The surface covered by the starting nanobody was an acidic patch on a GreA/GreB family elongation factor from Myxococcota. It consisted mostly of loops, where carboxylates and backbone groups lay beside a small uncharged area of proline, valine and glycine. All structures and binding outcomes described here were predicted by computation, and none was measured.

The target sequence was: MRDVKRALLDALRDQLRRDRDAAVATAKDAAAGATHEENRAEGDKDMRATESSYIARGQAARVAELEEAIKRIDAIEIRDFDGDSPIGASALVDLEHAGKRTTYLVVTAGGGARVEAAGVTAQTLSTQSPLGRALVGLTEGDEAELAAPQGKRTYEIVRVY

The starting binder sequence was: DVQLVESGGGLVQPGGSLRLSCAASGDTSGINRMGWYRQAPGKQRELVATIFSRDRLFYADSVKGRFTISRDNAKNTVYLQMNSLRPEDTAVYYCNAKVRLSGKSVINYWGQGTLVTVSS

A model of the two together, with the target as the first chain:
């Protein structure tokens, strides 16, 4: 199981790296567009130069965010979990809600991604997300409750491994 | 049924300490674990610390290194030693006991809560 978890985390890290590289490329293109547009007295060009600068700043912030996430993923200690193990980072968790089972990989960053490795598909779930906060510390057989606009949602913790 | 009685809450300055106690009575033989939750005004109740019947421990990241959960099996009592208290620790603290049934269902029992206020 630890090898499967390592492969899933590697897949997440590779996704984050690709996203970071794309954000870097977009930031470079936007920065080049901002400096290339010069201060011409044309409304469309002024709006495009301002838009290019705004995009460059947004992508630089995204790059920093992705680099921090990669650092946090790299720091995750892969653990084994049994039926009385409190859920934490590196847990694979089978949740059931409304008759549907979903496998989550609990992580410290990079939640909301779909990762696949070694024949296993999981959704990544941040310990800082609403559902992640509700799960951390619970075990197999517990129910996690999450407040939602339509009322309380209940998730059964079917398995932790 | 399990009954839980908390004690030890109060007003304390930042940097101070308090010790919470939770005595369990009734049908305690099935308790899988005991622990503490807290609820600050306007926030959802959150898990603080857990001690399992086999001495496995859990701490929320926000309290690691400052809070210590322990148990006296002879008294069926669980303690939460809270050190280096911060204003953010202000909340009603609830004792919780979880009983695992044969069908893997978990039943929760709750105390009445004890208020901890951390303020100058």
């Amino acid at each position: 199981m630890r090898d499967v978890k390592r492969a899933l985390l590697d897949a997440l890290r590779d996704q984050l790296r690709r996203d970071r590289d794309a954000a870097v490329a977009t930031a470079k293109d936007a920065a080049a567009g901002a400096t290339h547009e010069e201060n011409r007295a044309e409304g469309d060009k002024d709006m495009r130069a301002t838009e290019s600068s705004y995009i460059a700043r947004g992508q630089a912030a995204r790059v920093a965010e992705l680099e921090e996430a990669i650092k946090r993923i790299d720091a995750i200690e892969i653990r084994d979990f049994d039926g009385d193990s409190p859920i934490g980072a590196s847990a694979l968790v089978d949740l059931e809600h409304a008759g549907k089972r979903t496998t989550y990989l609990v992580v410290t960053a990079g939640g909301g991604a779909r990762v696949e490795a070694a024949g296993v598909t999981a959704q990544t779930l941040s310990t800082q997300s609403p559902l992640g906060r509700a799960l951390v510390g619970l075990t197999e057989g517990d129910e996690a409750e999450l407040a939602a606009p339509q009322g309380k949602r209940t998730y059964e913790i079917v398995r932790v491994y | 049924d399990v009954q839980l009685v908390e004690s030890g809450g109060g007003l304390v300055q930042p940097g101070g300490s308090l010790r919470l106690s939770c005595a369990a009575s009734g049908d305690t033989s099935g308790i899988n674990r005991m622990g503490w939750y807290r609820q600050a005004p306007g926030k959802q109740r959150e898990l603080v610390a857990t001690i399992f019947s086999r001495d496995r421990l859990f701490y929320a990241d926000s309290v690691k290194g400052r809070f210590t959960i322990s148990r006296d099996n002879a008294k069926n009592t669980v303690y939460l030693q809270m050190n280096s208290l911060r204003p953010e620790d202000t909340a009603v603290y609830y004792c919780n006991a979880k009983v695992r049934l044969s069908g893997k269902s978990v039943i929760n029992y709750w105390g009445q809560g004890t208020l901890v206020t951390v303020s100058s």

Numbering runs sequentially along each chain and follows no antibody scheme. In the binder's first complementarity-determining region (CDR1), R33 formed a salt bridge with target D142. In CDR2, R54 and R56 paired with target D84 and D82, respectively, while F52 and F58 lay against target P86. CDR3 reached the target loop from T139 to G141, and framework residue L47 rested on target G137. Each variant was made from the best design so far, called the incumbent, and compared with it.

Due to V106R, the predicted interaction was severely undermined. The valine, in CDR3, had rested against target G141, and with arginine in its place the binder could not be positioned reliably. A positive charge might seem suited to the neighbouring target residues E140 and D142, but charge complementarity alone was evidently insufficient.

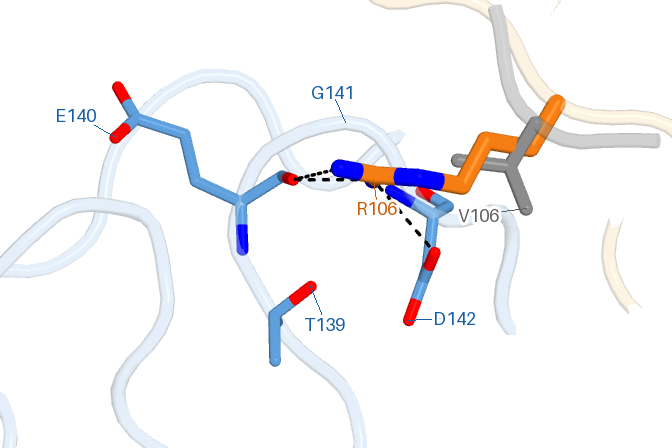
V106R is shown near target T139, E140, G141 and D142, with the old side chain gray, the new one orange and target residues blue. In every panel, a dashed line is a polar contact in that particular model; some don't hold up in repeat predictions, and the text doesn't count them.

The F58L+R100I variant was built from the starting design and was predicted to be a far weaker binder. Binder F58 had covered target P86, V136 and G137, while binder R100 had formed a salt bridge with target D84 and hydrogen bonds with T139 and the E140 backbone. No dependable arrangement emerged for the variant. An isoleucine side chain cannot make those polar bonds, although either substitution could have caused the loss.

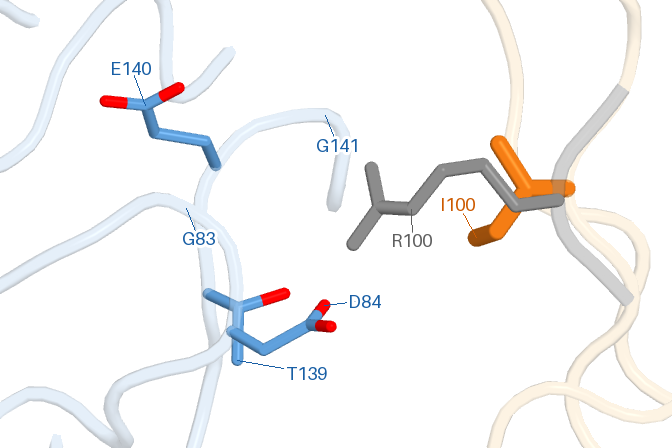
R100I is laid onto the earlier pose, beside target G83, D84, T139, E140 and G141.

When R56Y+K104G was examined, modelled binding was greatly diminished. Binder R56 had paired with target D82, hydrogen-bonded to S85 and the D84 backbone, and leaned on P86, whereas binder K104 had only grazed target G141. The variant's placement was uncertain. Removing positive charge opposite an acidic surface was a plausible cause, but the two effects were not separated.

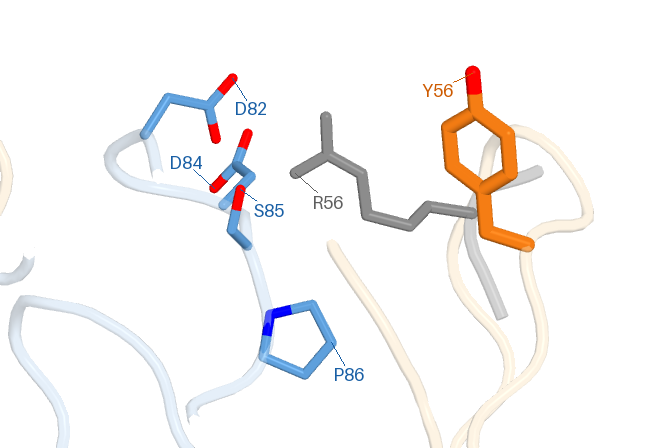
R56Y is shown with target D82, D84, S85 and P86.

With S105K+V106R present, the binder's predicted hold tightened, and this variant became the incumbent. The binder shifted on the target. Its R106 kept the valine's packing against target G141 and added a salt bridge with D142, hydrogen bonds with T139 and the E140 backbone, and a main-chain hydrogen bond with G141. Binder Q44, K98 and N108 gained contacts with target P130, D142 and E145, respectively. In exchange, binder F52 left target D84, and binder R56 gave up its bonds to target D82 and S85.

Since V106R alone had fared so poorly, the arginine's value apparently depended on its neighbour. The contacts did not reveal why, because binder K105, like the serine before it, merely brushed target G141.

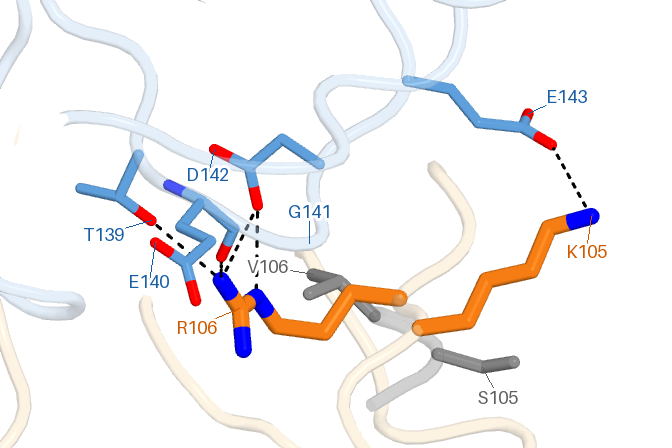
S105K+V106R is shown along the target stretch from T139 to E143.

After F52L+F58A, the binder was expected to hold on far more loosely than the new incumbent. Both rings had lain against target P86, with binder F52 also meeting target T139 and binder F58 meeting target G137. The smaller side chains gave no trustworthy model of the complex, suggesting that at least one ring supplied necessary packing.

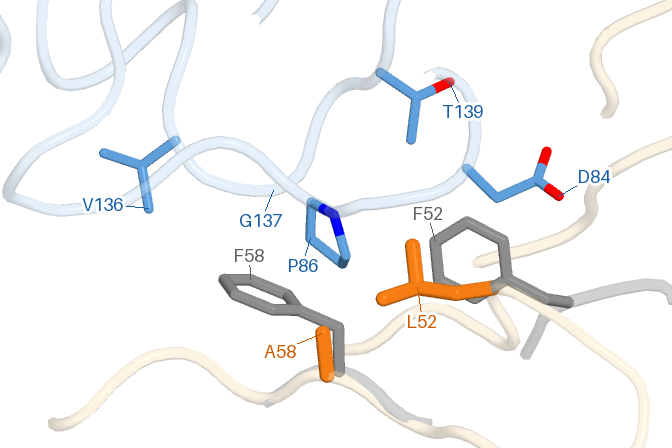
F52L+F58A is laid onto the earlier pose, with target D84, P86, V136, G137 and T139.

Owing to R56Y alone, the computed interaction was badly weakened. In this incumbent, binder R56 only skimmed target D84, S85 and P86, yet the tyrosine variant had no well-defined binding position. Such light contacts did not account for so large an effect, although a rigid ring may have been hard to accommodate there.

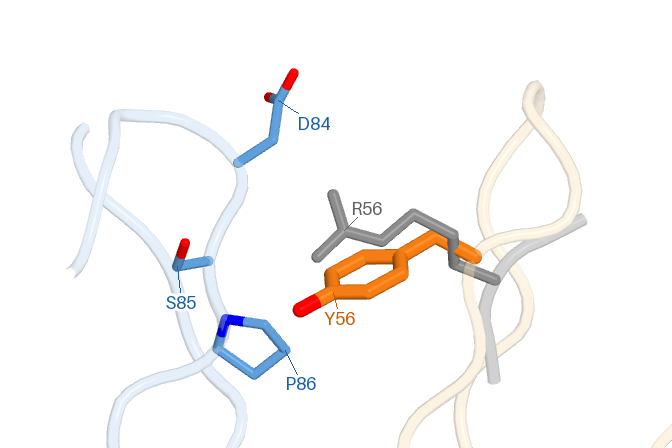
R56Y is shown beside target D84, S85 and P86.

The F52I variant, derived from the same incumbent, was by prediction much the weaker binder. The phenylalanine had spanned target P86 and T139, whereas the isoleucine variant could not be placed with confidence. Isoleucine is also hydrophobic, but it is shorter and branches near the backbone, so reach and a flat face probably mattered.

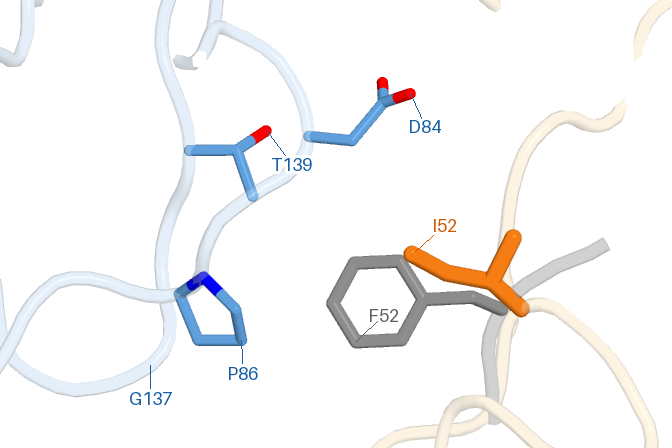
F52I is laid onto the earlier pose, among target D84, P86, G137 and T139.

F58L was examined by itself, and predicted binding was sharply diminished. The ring had rested on target P86 and G137. With leucine, the binder adopted a different pose, in which L58 made only glancing contact with target G83. The aromatic side chain therefore seemed to help set the binder's orientation.

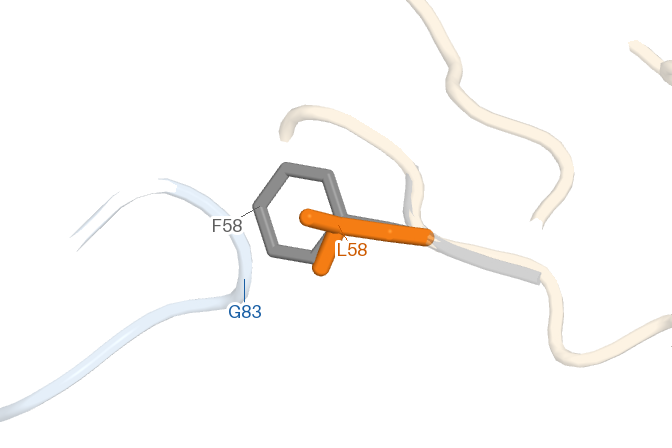
F58L is shown near target G83, with the old binder laid onto the new pose.

With R56L in place, the modelled hold stayed about the same, and the substitution was not carried forward. The arginine's faint contacts with target D84, S85 and P86 gave way to a leucine with no persistent partner. The charge thus appeared dispensable in this incumbent, which pointed to size or shape as the difficulty with tyrosine.

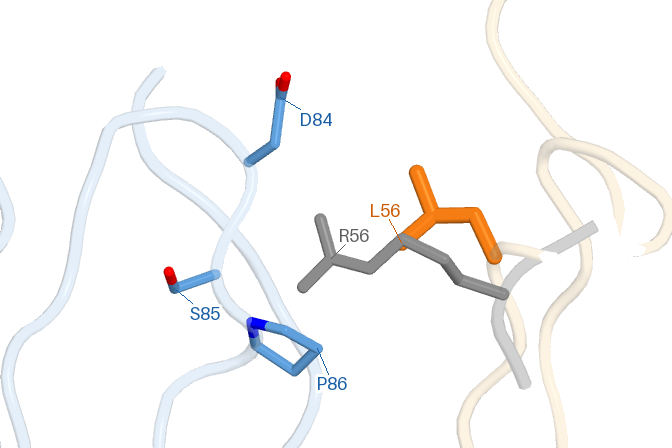
R56L is shown with target D84, S85 and P86.

After R106Y, the binder was predicted to grip much more loosely than the incumbent. The arginine had engaged every target residue from T139 to D142, and no reliable complex was obtained with tyrosine. Tyrosine can form hydrogen bonds, but it offers neither the charge for a salt bridge nor the flexibility that probably let arginine follow this loop.

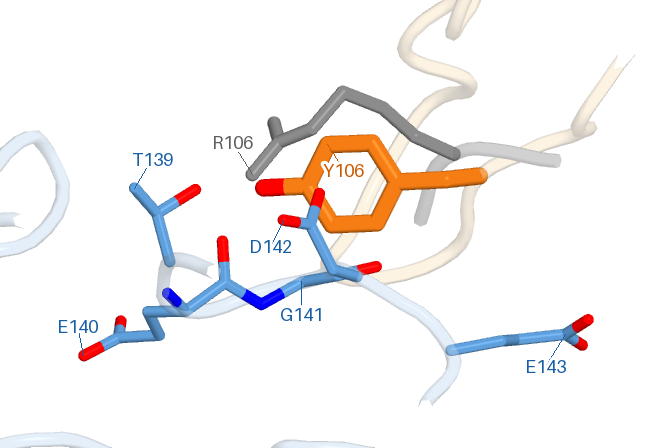
R106Y is laid onto the earlier pose, along target T139 to E143.

Due to R33P+F52L, the modelled interaction was undermined. Binder R33 had paired with target D142, whereas the proline scarcely reached target D84. Binder L52 settled against target D84 in place of P86 and T139. As the pose shifted, binder T50 met target P86, and binder R56 regained target D82 and S85. These gains apparently did not offset the losses, which included the contacts of binder Q44, F58 and K104 with target P130, G137 and E140, respectively. Neither substitution could be blamed individually.

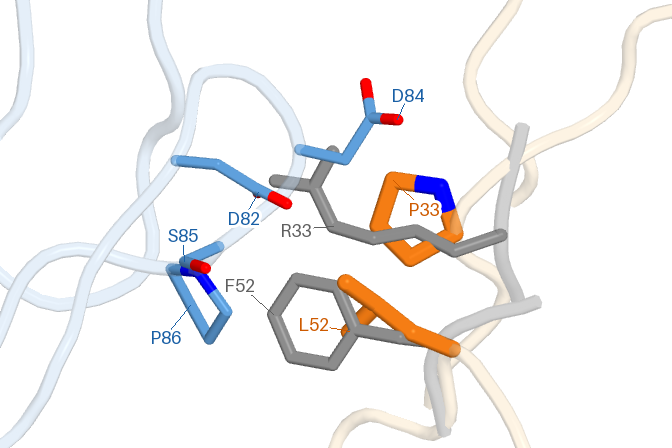
R33P+F52L is shown with target D82, D84, S85 and P86, with the old binder laid onto the new pose.

The K98H variant was built from the incumbent and was computed to bind far more weakly. The lysine, in CDR3, had lain against target D142, and the histidine variant found no convincing position. Histidine is shorter and mostly uncharged at neutral pH, so it may have been a poorer neighbour for that carboxylate.

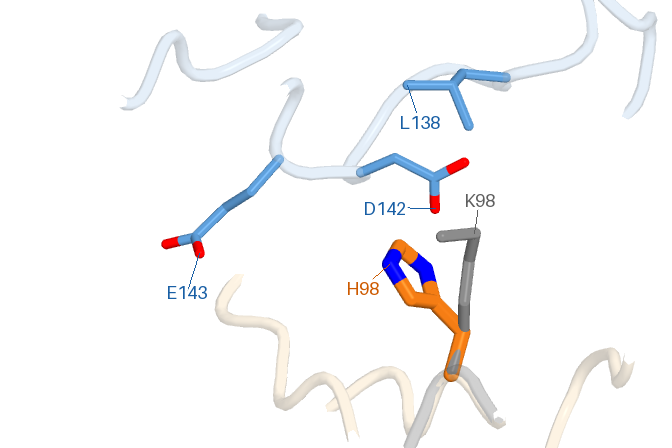
K98H is laid onto the earlier pose, near target L138, D142 and E143.

When F58W+R106P was examined, predicted binding fell steeply. Binder W58 kept the packing against target P86 and G137 and added V136. Binder P106 still touched target G141 but made none of the arginine's polar bonds, and binder K104 and N108 lost their bonds to target E140 and E145, respectively. Proline lacks both a charge and a backbone amide hydrogen, making it the likelier cause, but the tryptophan was never tested alone.

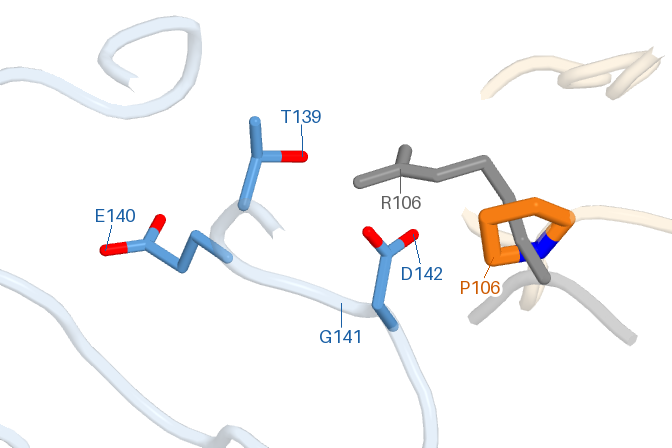
R106P is shown beside target T139, E140, G141 and D142.

Once N108S was present, the binder's expected hold loosened. The asparagine, late in CDR3, had hydrogen-bonded to target E145, whereas serine made no lasting contact. Serine is also polar, but it was probably too short to bridge the gap.

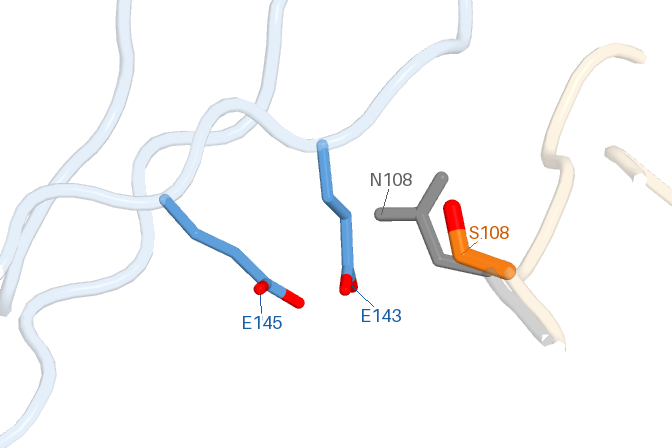
N108S is shown with target E143 and E145.

After F52W, the binder was predicted to hold on more tightly than the incumbent, which it replaced. The phenylalanine had contacted target P86 and T139, while the tryptophan lay against T139 alone. Elsewhere, binder K105 gained packing against target E156. The broader ring may have seated the binder more favorably, although its own contacts did not explain the improvement.

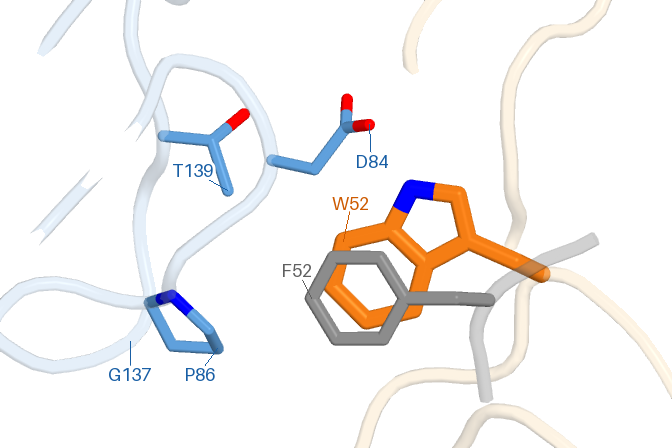
F52W is shown among target D84, P86, G137 and T139.

As a result of R33E+R56L, the computed interaction was severely undermined, and the incumbent stood. Binder R33 had paired with target D142, and in the tryptophan-bearing incumbent binder R56 had engaged target D84 through packing, a salt bridge and a hydrogen bond to its backbone. The variant could not be located reliably on the target. Glutamate would be expected to repel target D142, but the earlier tolerance of R56L might also have lapsed now that this arginine had a firm partner.

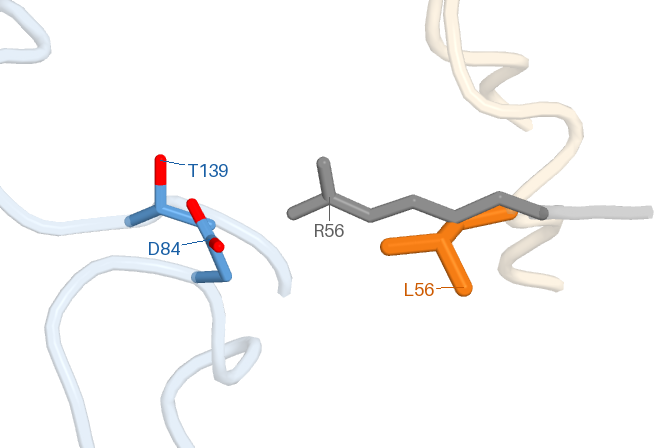
R56L is laid onto the earlier pose, beside target D84 and T139.

The best design overall carried F52W+S105K+V106R. It was predicted to bind far better than the starting design, although confidence in its modelled interface was only moderate.

Its sequence was: DVQLVESGGGLVQPGGSLRLSCAASGDTSGINRMGWYRQAPGKQRELVATIWSRDRLFYADSVKGRFTISRDNAKNTVYLQMNSLRPEDTAVYYCNAKVRLSGKKRINYWGQGTLVTVSS

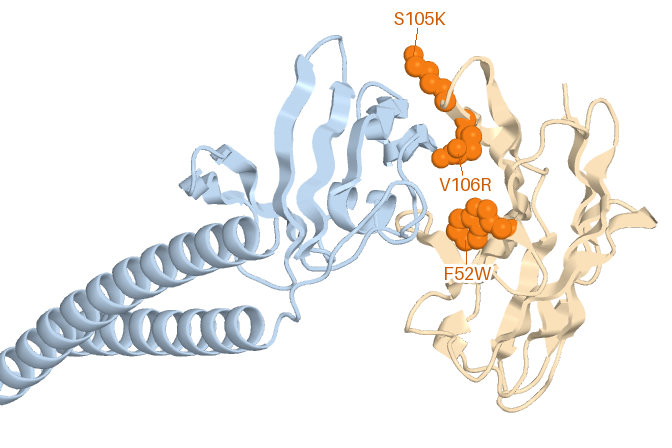
The whole final complex is shown with the target pale blue, the binder pale orange and the side chains of F52W+S105K+V106R as orange spheres.

Taken together, the predictions favored a binder that met this target's carboxylates with long, positive side chains. Binder R33, K98 and R106 converged on target D142, and R106 also bonded along the adjoining loop, though it was beneficial only in company with K105. In the best design, binder K105 paired with target E156 and binder R56 with target D84. Target E145 was met by binder R45 and N108, where asparagine was preferred to serine.

For the uncharged area around target P86, G137 and T139, the predictions favored aromatic rings, with tryptophan at binder position 52 and phenylalanine at 58. They argued against smaller aliphatic side chains at those positions, tyrosine at 56 or 106, and histidine at 98. Proline at binder position 33 or 106 and glutamate at 33 also appeared best avoided, although the evidence against them came only from combined substitutions.